# Designing a minibinder against a bacterial Immunity MXAN-0049 protein domain-containing protein

Target sequence: MYYVMACSGPVPIAAMDQAPRLPGGPWFTGARIDIQVPQPLQYTLSSTYRGTPKAFYGPGVPLIRNDLVGALREAGVDNFELFDAVLKDPVTGQERHDYKAFNVLGLVAAADMDKSQRAPINLESEMIDVFFDSLVIDASKTQGLLMFRLAQSVNAIIVHERVKQAVEKQGVPGMVFYKPEDWSG

Starting binder: GKKDIKPAAVILKRFKENGIDPEKVLKGDKEQIEAAMKVYLKLIEEFADDPEIAAYFDKINSQNTDPRAVRYLGYQYVKYKDDPEFKKYMQ

Folding the sequences together gives this model.
Amino acid sequence: MYYVMACSGPVPIAAMDQAPRLPGGPWFTGARIDIQVPQPLQYTLSSTYRGTPKAFYGPGVPLIRNDLVGALREAGVDNFELFDAVLKDPVTGQERHDYKAFNVLGLVAAADMDKSQRAPINLESEMIDVFFDSLVIDASKTQGLLMFRLAQSVNAIIVHERVKQAVEKQGVPGMVFYKPEDWSG
Amino acid sequence: GKKDIKPAAVILKRFKENGIDPEKVLKGDKEQIEAAMKVYLKLIEEFADDPEIAAYFDKINSQNTDPRAVRYLGYQYVKYKDDPEFKKYMQ
Repeated sequence: MYYVMACSGPVPIAAMDQAPRLPGGPWFTGARIDIQVPQPLQYTLSSTYRGTPKAFYGPGVPLIRNDLVGALREAGVDNFELFDAVLKDPVTGQERHDYKAFNVLGLVAAADMDKSQRAPINLESEMIDVFFDSLVIDASKTQGLLMFRLAQSVNAIIVHERVKQAVEKQGVPGMVFYKPEDWSG
Repeated sequence: GKKDIKPAAVILKRFKENGIDPEKVLKGDKEQIEAAMKVYLKLIEEFADDPEIAAYFDKINSQNTDPRAVRYLGYQYVKYKDDPEFKKYMQ
């Protein structure tokens, strides 16, 4: 059983204002980062959308909190890279060092495009990036991975039920696990 | 979801009031996307104290970069434009 992993709390959340801009663009290819990354990578919270920083910020160059990393490792996930990061609050001047920049290794075309409810395919892209109204995962295509990026919607991180269970056991606040049929994105 | 109809309509009404065509945004019109992104970011701040709309923004933003977020809203417009509940909120 696979789920779409996101972080939607705890409410009110602190929005991200700035994330690193790096050569090669966003980290959504599932490939190793082979360039030298200037560390620590700098992330800045919004000065106006105030709240509790999320355990996970997924788009662009993802940012992950150490407790969530611990839960992923407890579940047996090993296909990711971490880079030093600092999370800055521009209002208080405080810096947090309990986060890492996060690169998922594995871009997997696990969506059943015939059974899923989704927008038409964009044929001009090497990566198919479509909107889903409901997702069907083909488990025969997951390669036994516990976590991967979905090739048909590269911002989606798909996790095995074992990962969901480990994250819930750890009690990482604000994590959401959508059943594929209930997910739109 | 239909529980997203109201927050989607609230945002899309503001897009249209600012001269943004959601169908052109969905199709990748660069000028429309840039205009939509500016409005989108202002609305996030404006609705920060509205729990339902703020949660909808966070759902979108948790899964999308800003250009894709406004394209997602364009897709929601096409999906819902003939729904009576959606039309009610767009007025």

Every structure here is computed, and every binding outcome is inferred from those structures rather than measured.

1. The starting binder, our first reference, receives asparagine in place of Asp58 and phenylalanine in place of Tyr72. Asp58 contacts target Ile13 and forms a salt bridge with Lys54; Tyr72 meets target Phe131 and Gly185 and hydrogen-bonds to Ser184. The prediction is that these edits weaken binding. The binder shifts, neutral Asn58 touches target Ser8 instead, and Phe72 stays in place without the hydrogen bond. Either lost polar interaction could be responsible.

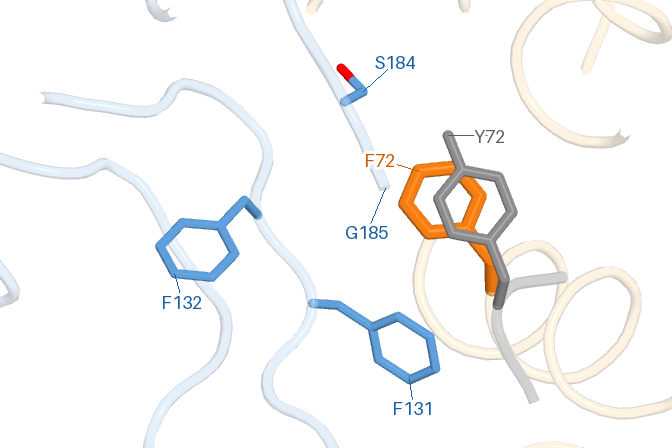
Phenylalanine in place of Tyr72 near target Phe131, Ser184 and Gly185, with the old side chain gray, the new one orange and target residues blue. Here and below, any dashes link polar atoms that lie close in one sampled model; the description keeps to bonds found in a majority of the models.

2. Serine goes in place of Asn61, which grazes target Pro59, and isoleucine in place of Gln63, which lies against target Trp183 and hydrogen-bonds to it. This is predicted to leave the binder holding the target less tightly. Ile63 still touches Trp183, and its backbone bonds to target Asn155, but its side chain cannot hydrogen-bond. That may be the cost, since Ser61 grazes Pro59 as before.

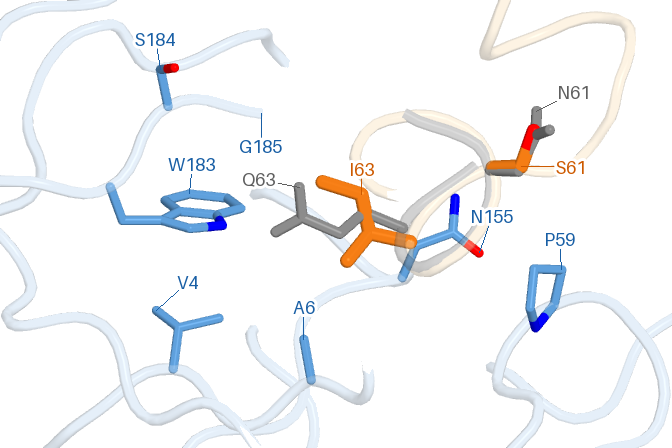
Isoleucine in place of Gln63 and serine in place of Asn61, near target Pro59, Asn155 and Trp183.

3. This variant has phenylalanine in place of Tyr72, beside target Phe131, Ser184 and Gly185, and glutamine in place of Lys87, which has no lasting target contact. With these edits, the binder is expected to bind more tightly, and it becomes the reference. Phe72 keeps Phe131 and Gly185, while Gln87 stays clear of the target. The contacts do not explain the gain, but the hydroxyl seems dispensable, which casts suspicion on Asn58 in variant 1.

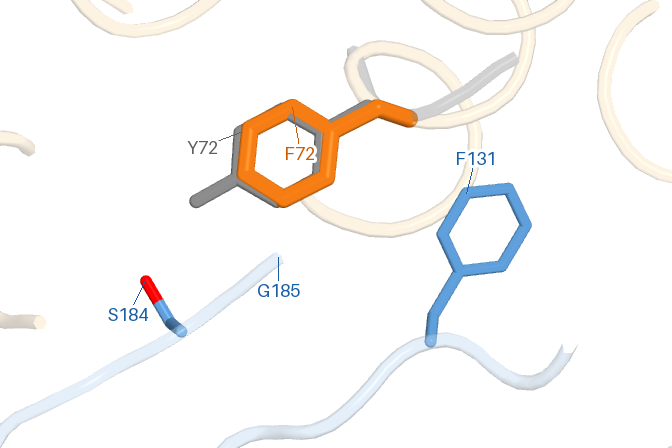
Phenylalanine in place of Tyr72, with target Phe131, Ser184 and Gly185.

4. Next come valine in place of Ile53, which has no regular target partner, and methionine in place of Asn64, a loop residue brushing target Pro59 and Asn155. The predicted effect is to improve binding, so both edits are carried forward in a new reference. Met64 reaches target Gly185, and Val53 makes no lasting contact. Binder Asp58 gains a hydrogen bond to target Ser8, while binder Gln63 loses its packing against Trp183. Methionine's flexible reach may help, though Val53 could contribute indirectly.

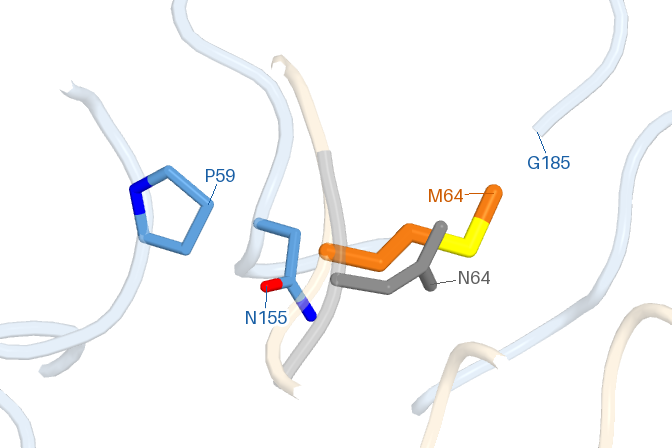
Methionine in place of Asn64, with target Pro59, Asn155 and Gly185.

5. Consider methionine in place of Ala54, which grazes target Tyr49, and leucine in place of Phe72, which rests on target Phe131, Ser184 and Gly185. This pair is expected to weaken binding greatly. Met54 finds no stable partner, Leu72 keeps only Phe131, and binder Asp58 loses its bonds to target Ser8 and Lys54. A flat ring probably covers the target's C-terminal end better than leucine does.

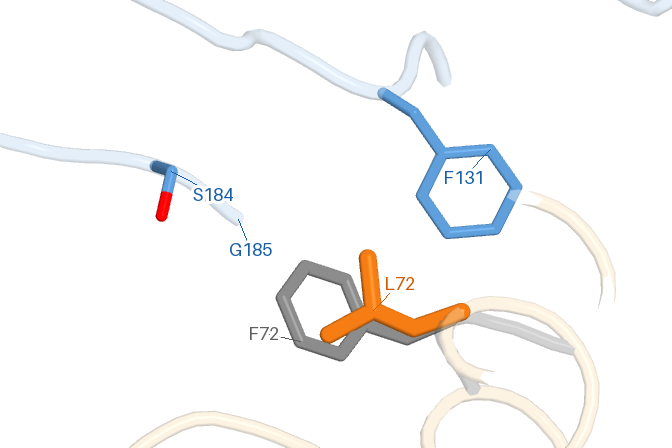
Leucine in place of Phe72, with target Phe131, Ser184 and Gly185.

6. Methionine in place of Ala54, beside target Tyr49, now accompanies glutamine in place of Arg71, which lies along target Leu123 and Phe131. The binder is predicted to bind less tightly. Met54 only brushes Tyr49, and the shorter Gln71 misses Leu123. Binder Asp58 again loses its polar bonds, so the shared methionine may be disturbing their common helix.

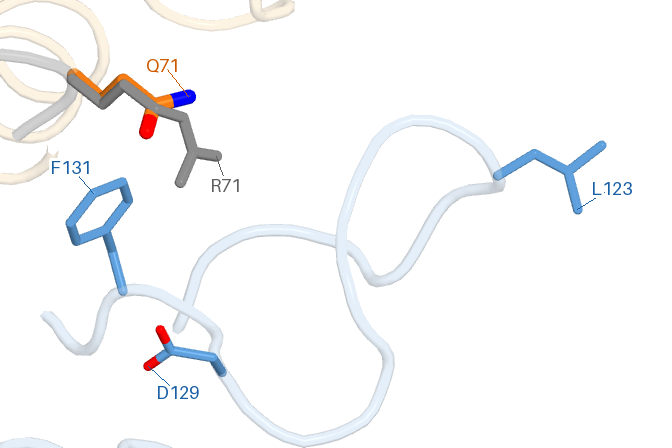
Glutamine in place of Arg71, with target Leu123, Asp129 and Phe131.

7. We put methionine in place of Arg71 and isoleucine in place of Phe72, neighbors that both touch target Phe131. With these edits, the binder is expected to bind far less tightly. No reliable complex emerges, so new contacts cannot be read. Losing a charge and an aromatic ring together plausibly undermines this patch.

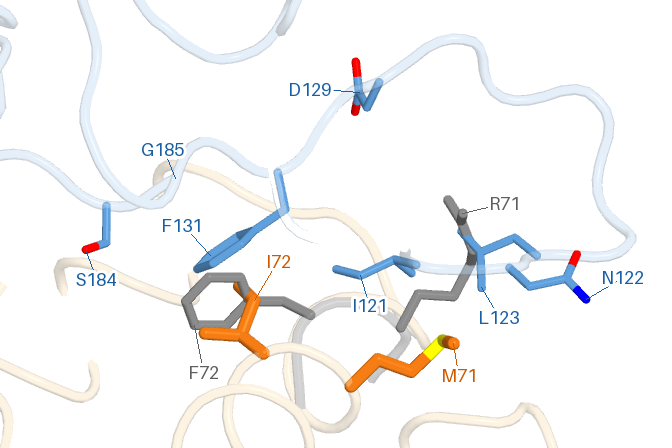
Methionine in place of Arg71 and isoleucine in place of Phe72, near target Leu123, Phe131 and Gly185.

8. Here lysine stands in place of Arg71, which touches target Leu123 and Phe131, and tyrosine in place of Phe72, which touches target Phe131, Ser184 and Gly185. Relative to the reference, the modelled effect is reduced binding. Tyr72 regains the Ser184 hydrogen bond, but Lys71 misses Leu123, and binder Asp58 loses its bond to Ser8. Arginine's reach may matter beyond its charge, although the restored hydroxyl could share the blame.

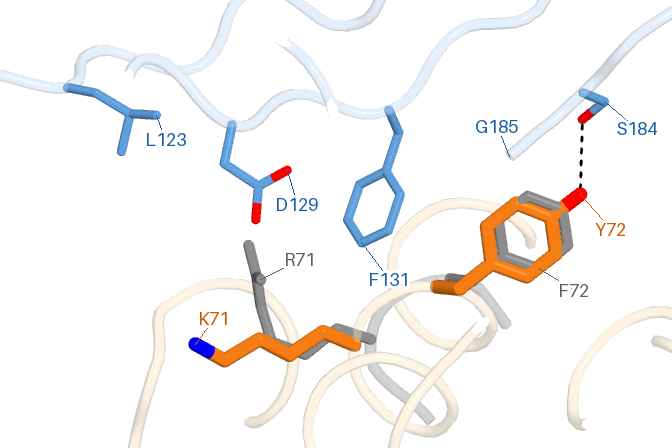
Tyrosine in place of Phe72 and lysine in place of Arg71, near target Leu123, Phe131 and Ser184.

9. The edits are arginine in place of Gln63, the hydrogen-bond partner of target Trp183, and glutamate in place of Arg71, which meets target Leu123 and Phe131. The prediction is that they weaken binding sharply. The binder cannot be placed with confidence. Glu71 would bring negative charge near target Asp129, and Arg63 may be too large for its site.

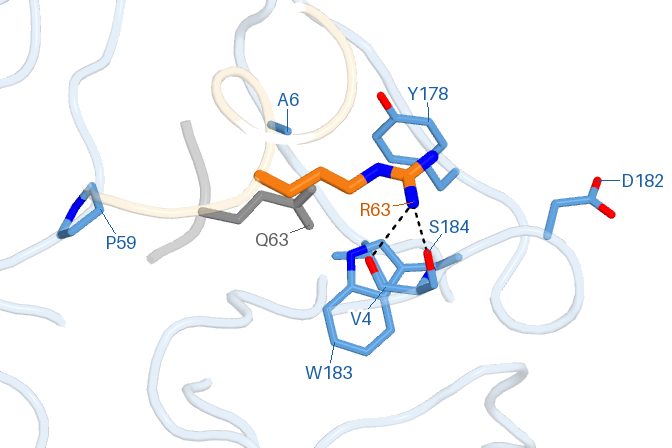
Arginine in place of Gln63, with target Pro59, Tyr178, Asp182 and Trp183.

10. Leucine goes in place of both Asn61, which skims target Pro59, and Met64, which contacts target Gly185. This is predicted to leave the binder much more loosely bound. Leu61 still skims Pro59, while Leu64 gives up Gly185 and only brushes Pro59 and Asn155. Binder Asp58 trades its bonds to target Ser8 and Lys54 for one to Tyr49. Hydrophobicity alone seems insufficient at position 64; methionine's unbranched length may be what suits it.

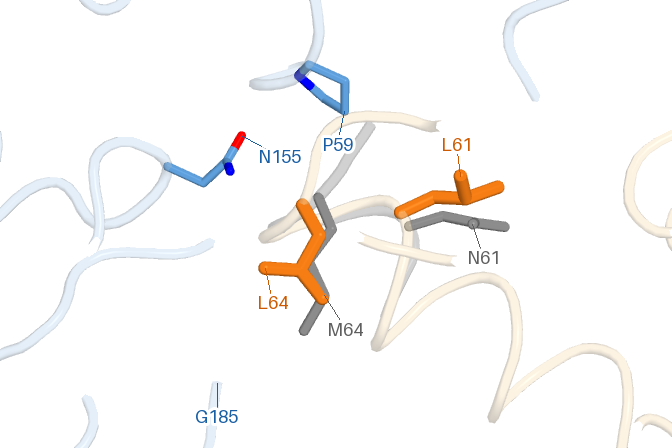
Leucine in place of Met64 and Asn61, with target Pro59, Asn155 and Gly185.

11. Now take aspartate in place of Ala54, at the edge of target Tyr49, and serine in place of Thr65, whose backbone hydrogen-bonds to target Asn155. With this pair, the binder is expected to bind much less tightly. The model gives no trustworthy arrangement, leaving the cause open. A charge may be unwelcome beside Tyr49, or serine may loosen the binder's loop.

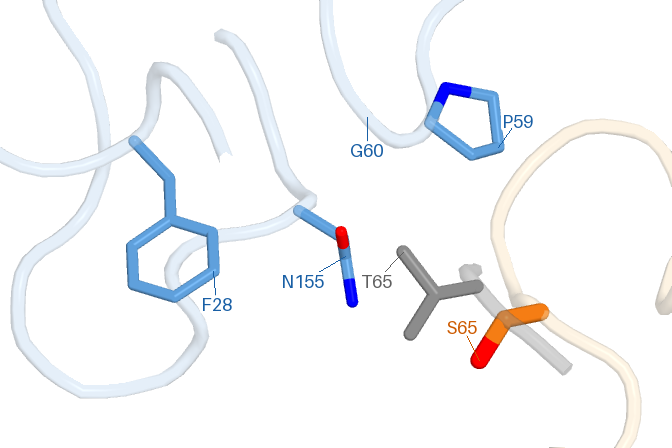
Serine in place of Thr65, with target Phe28, Pro59, Gly60 and Asn155.

12. This variant carries valine in place of Leu26, which touches target Ile121 and Phe131, and methionine in place of Tyr75, which covers target Ala119, Phe131 and Asp133 and hydrogen-bonds to the last. The computed effect is a large reduction in binding, with no dependable complex. Valine is shorter, and methionine lacks both ring and hydroxyl, so together they probably leave Phe131 poorly enclosed.

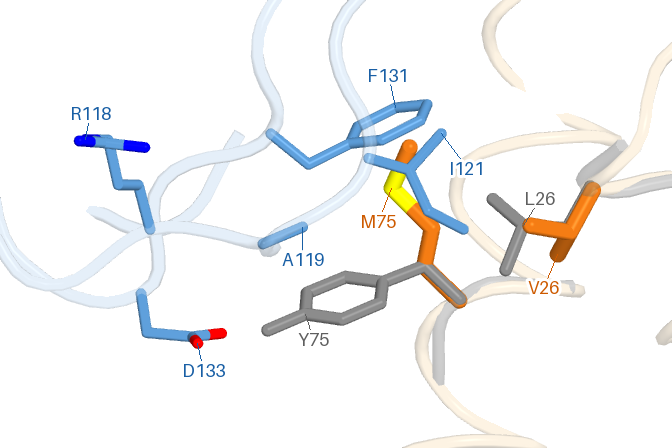
Methionine in place of Tyr75 and valine in place of Leu26, overlaid on the reference's bound position near target Ile121, Phe131 and Asp133.

13. We try phenylalanine in place of Ala54, which brushes target Tyr49, and glutamine in place of Arg68. That arginine forms a salt bridge with target Asp129, hydrogen-bonds to Ser153 and the backbone of Asp129 and Val130, and lies against Phe131 and Asn155. The edits are expected to weaken binding. Phe54 settles against Tyr49, which also gains hydrogen bonds involving the backbone at binder Ile44 and Glu45, but Gln68 merely bonds to Asn155. The lost arginine network probably outweighs those gains.

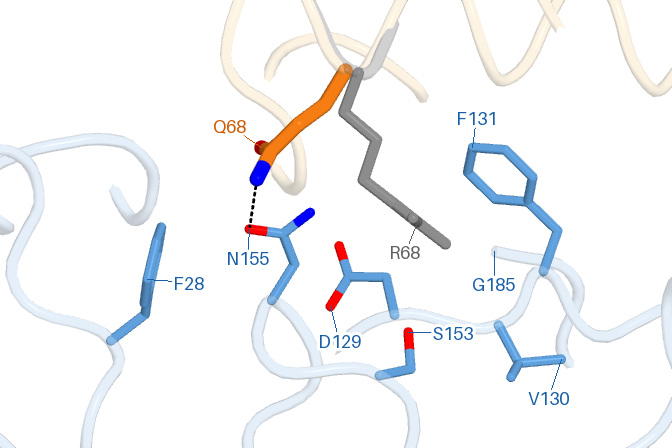
Glutamine in place of Arg68, with target Asp129, Val130, Phe131, Ser153 and Asn155.

14. Lysine goes in place of Glu45, which rests on target Thr48, and asparagine in place of Met64, which reaches target Gly185. The binder is now predicted to bind far less tightly. Lys45 keeps Thr48, but Asn64 only grazes Pro59 and Asn155, and binder Asp58 loses its bond to Ser8. This supports a role for methionine, though the charge reversal at position 45 may also hurt.

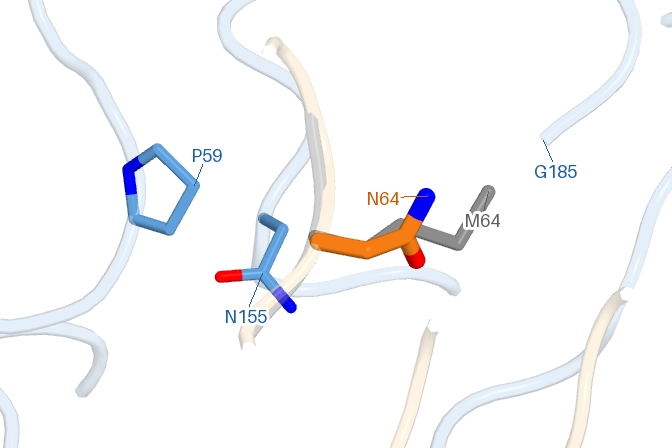
Asparagine in place of Met64, with target Pro59, Asn155 and Gly185.

15. The edits are lysine in place of Arg71, beside target Leu123 and Phe131, and leucine in place of Tyr75, beside target Ala119, Phe131 and Asp133. With them, the binder is expected to bind much less tightly, and its placement becomes uncertain. Lys71 still allowed a complex in variant 8, so losing the tyrosine's ring and its bond to Asp133 is the likelier cause.

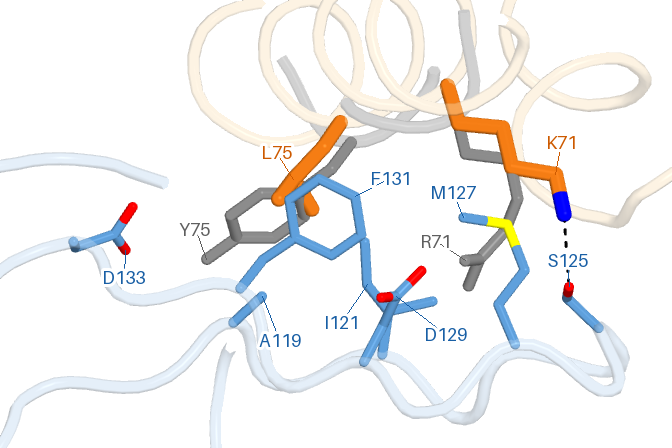
Leucine in place of Tyr75 and lysine in place of Arg71, near target Ala119, Phe131 and Asp133.

16. Phenylalanine stands in place of Glu45, which touches target Thr48, and lysine in place of Arg68, the center of the polar network around target Asp129. The predicted effect is to reduce binding greatly. Phe45 turns to target Tyr49. Lys68 keeps the salt bridge and Phe131 but loses the bonds to Ser153 and the target backbone, and binder Asp58 loses its polar bonds too. A single amine probably cannot replace arginine's broad guanidinium group, although Phe45 may contribute.

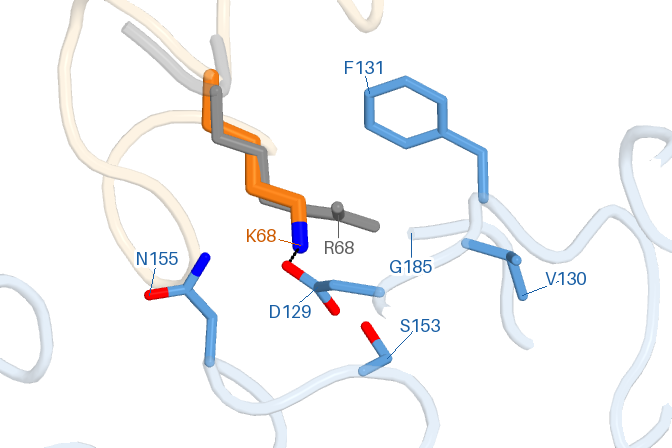
Lysine in place of Arg68, with target Asp129, Val130, Phe131 and Ser153.

The best design overall is variant 4, carrying Val53, Met64, Phe72 and Gln87. It is predicted to bind far better than the starting binder, through a confidently modelled interface.

Final binder: GKKDIKPAAVILKRFKENGIDPEKVLKGDKEQIEAAMKVYLKLIEEFADDPEVAAYFDKINSQMTDPRAVRFLGYQYVKYKDDPEFQKYMQ

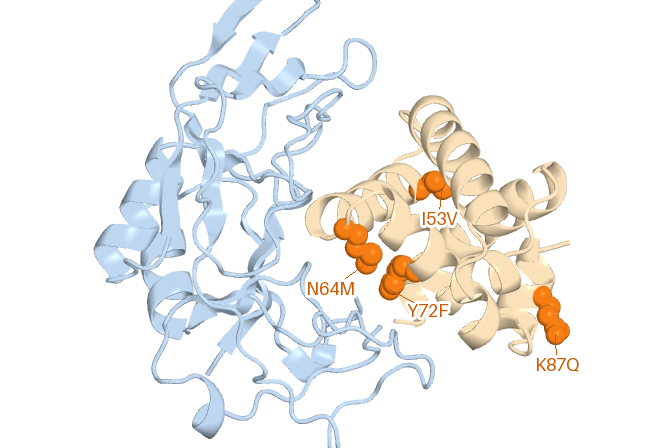
The final complex, with the target pale blue, the binder pale orange and side chains that differ from the start as orange spheres.

The predictions favor a binder that surrounds target Phe131 with Leu26, Arg68, Arg71, Phe72 and Tyr75. Position 68 appears to need arginine for its salt bridge and hydrogen bonds, and position 71 for its reach to target Leu123. Position 72 favors an aromatic ring, with phenylalanine in the best design. Position 75 favors tyrosine, which joins binder Lys79 in engaging target Asp133.

Around this core, the models favor methionine at 64 against target Gly185, glutamine at 63 bonding to target Trp183, and aspartate at 58 bonding to target Ser8 and Lys54. Because edits came in pairs, each preference is an inference. The predictions argue against aliphatic replacements at 72 and 75, against exchanging either arginine even for lysine, and against added bulk or charge at binder position 54 when it comes with changes like these.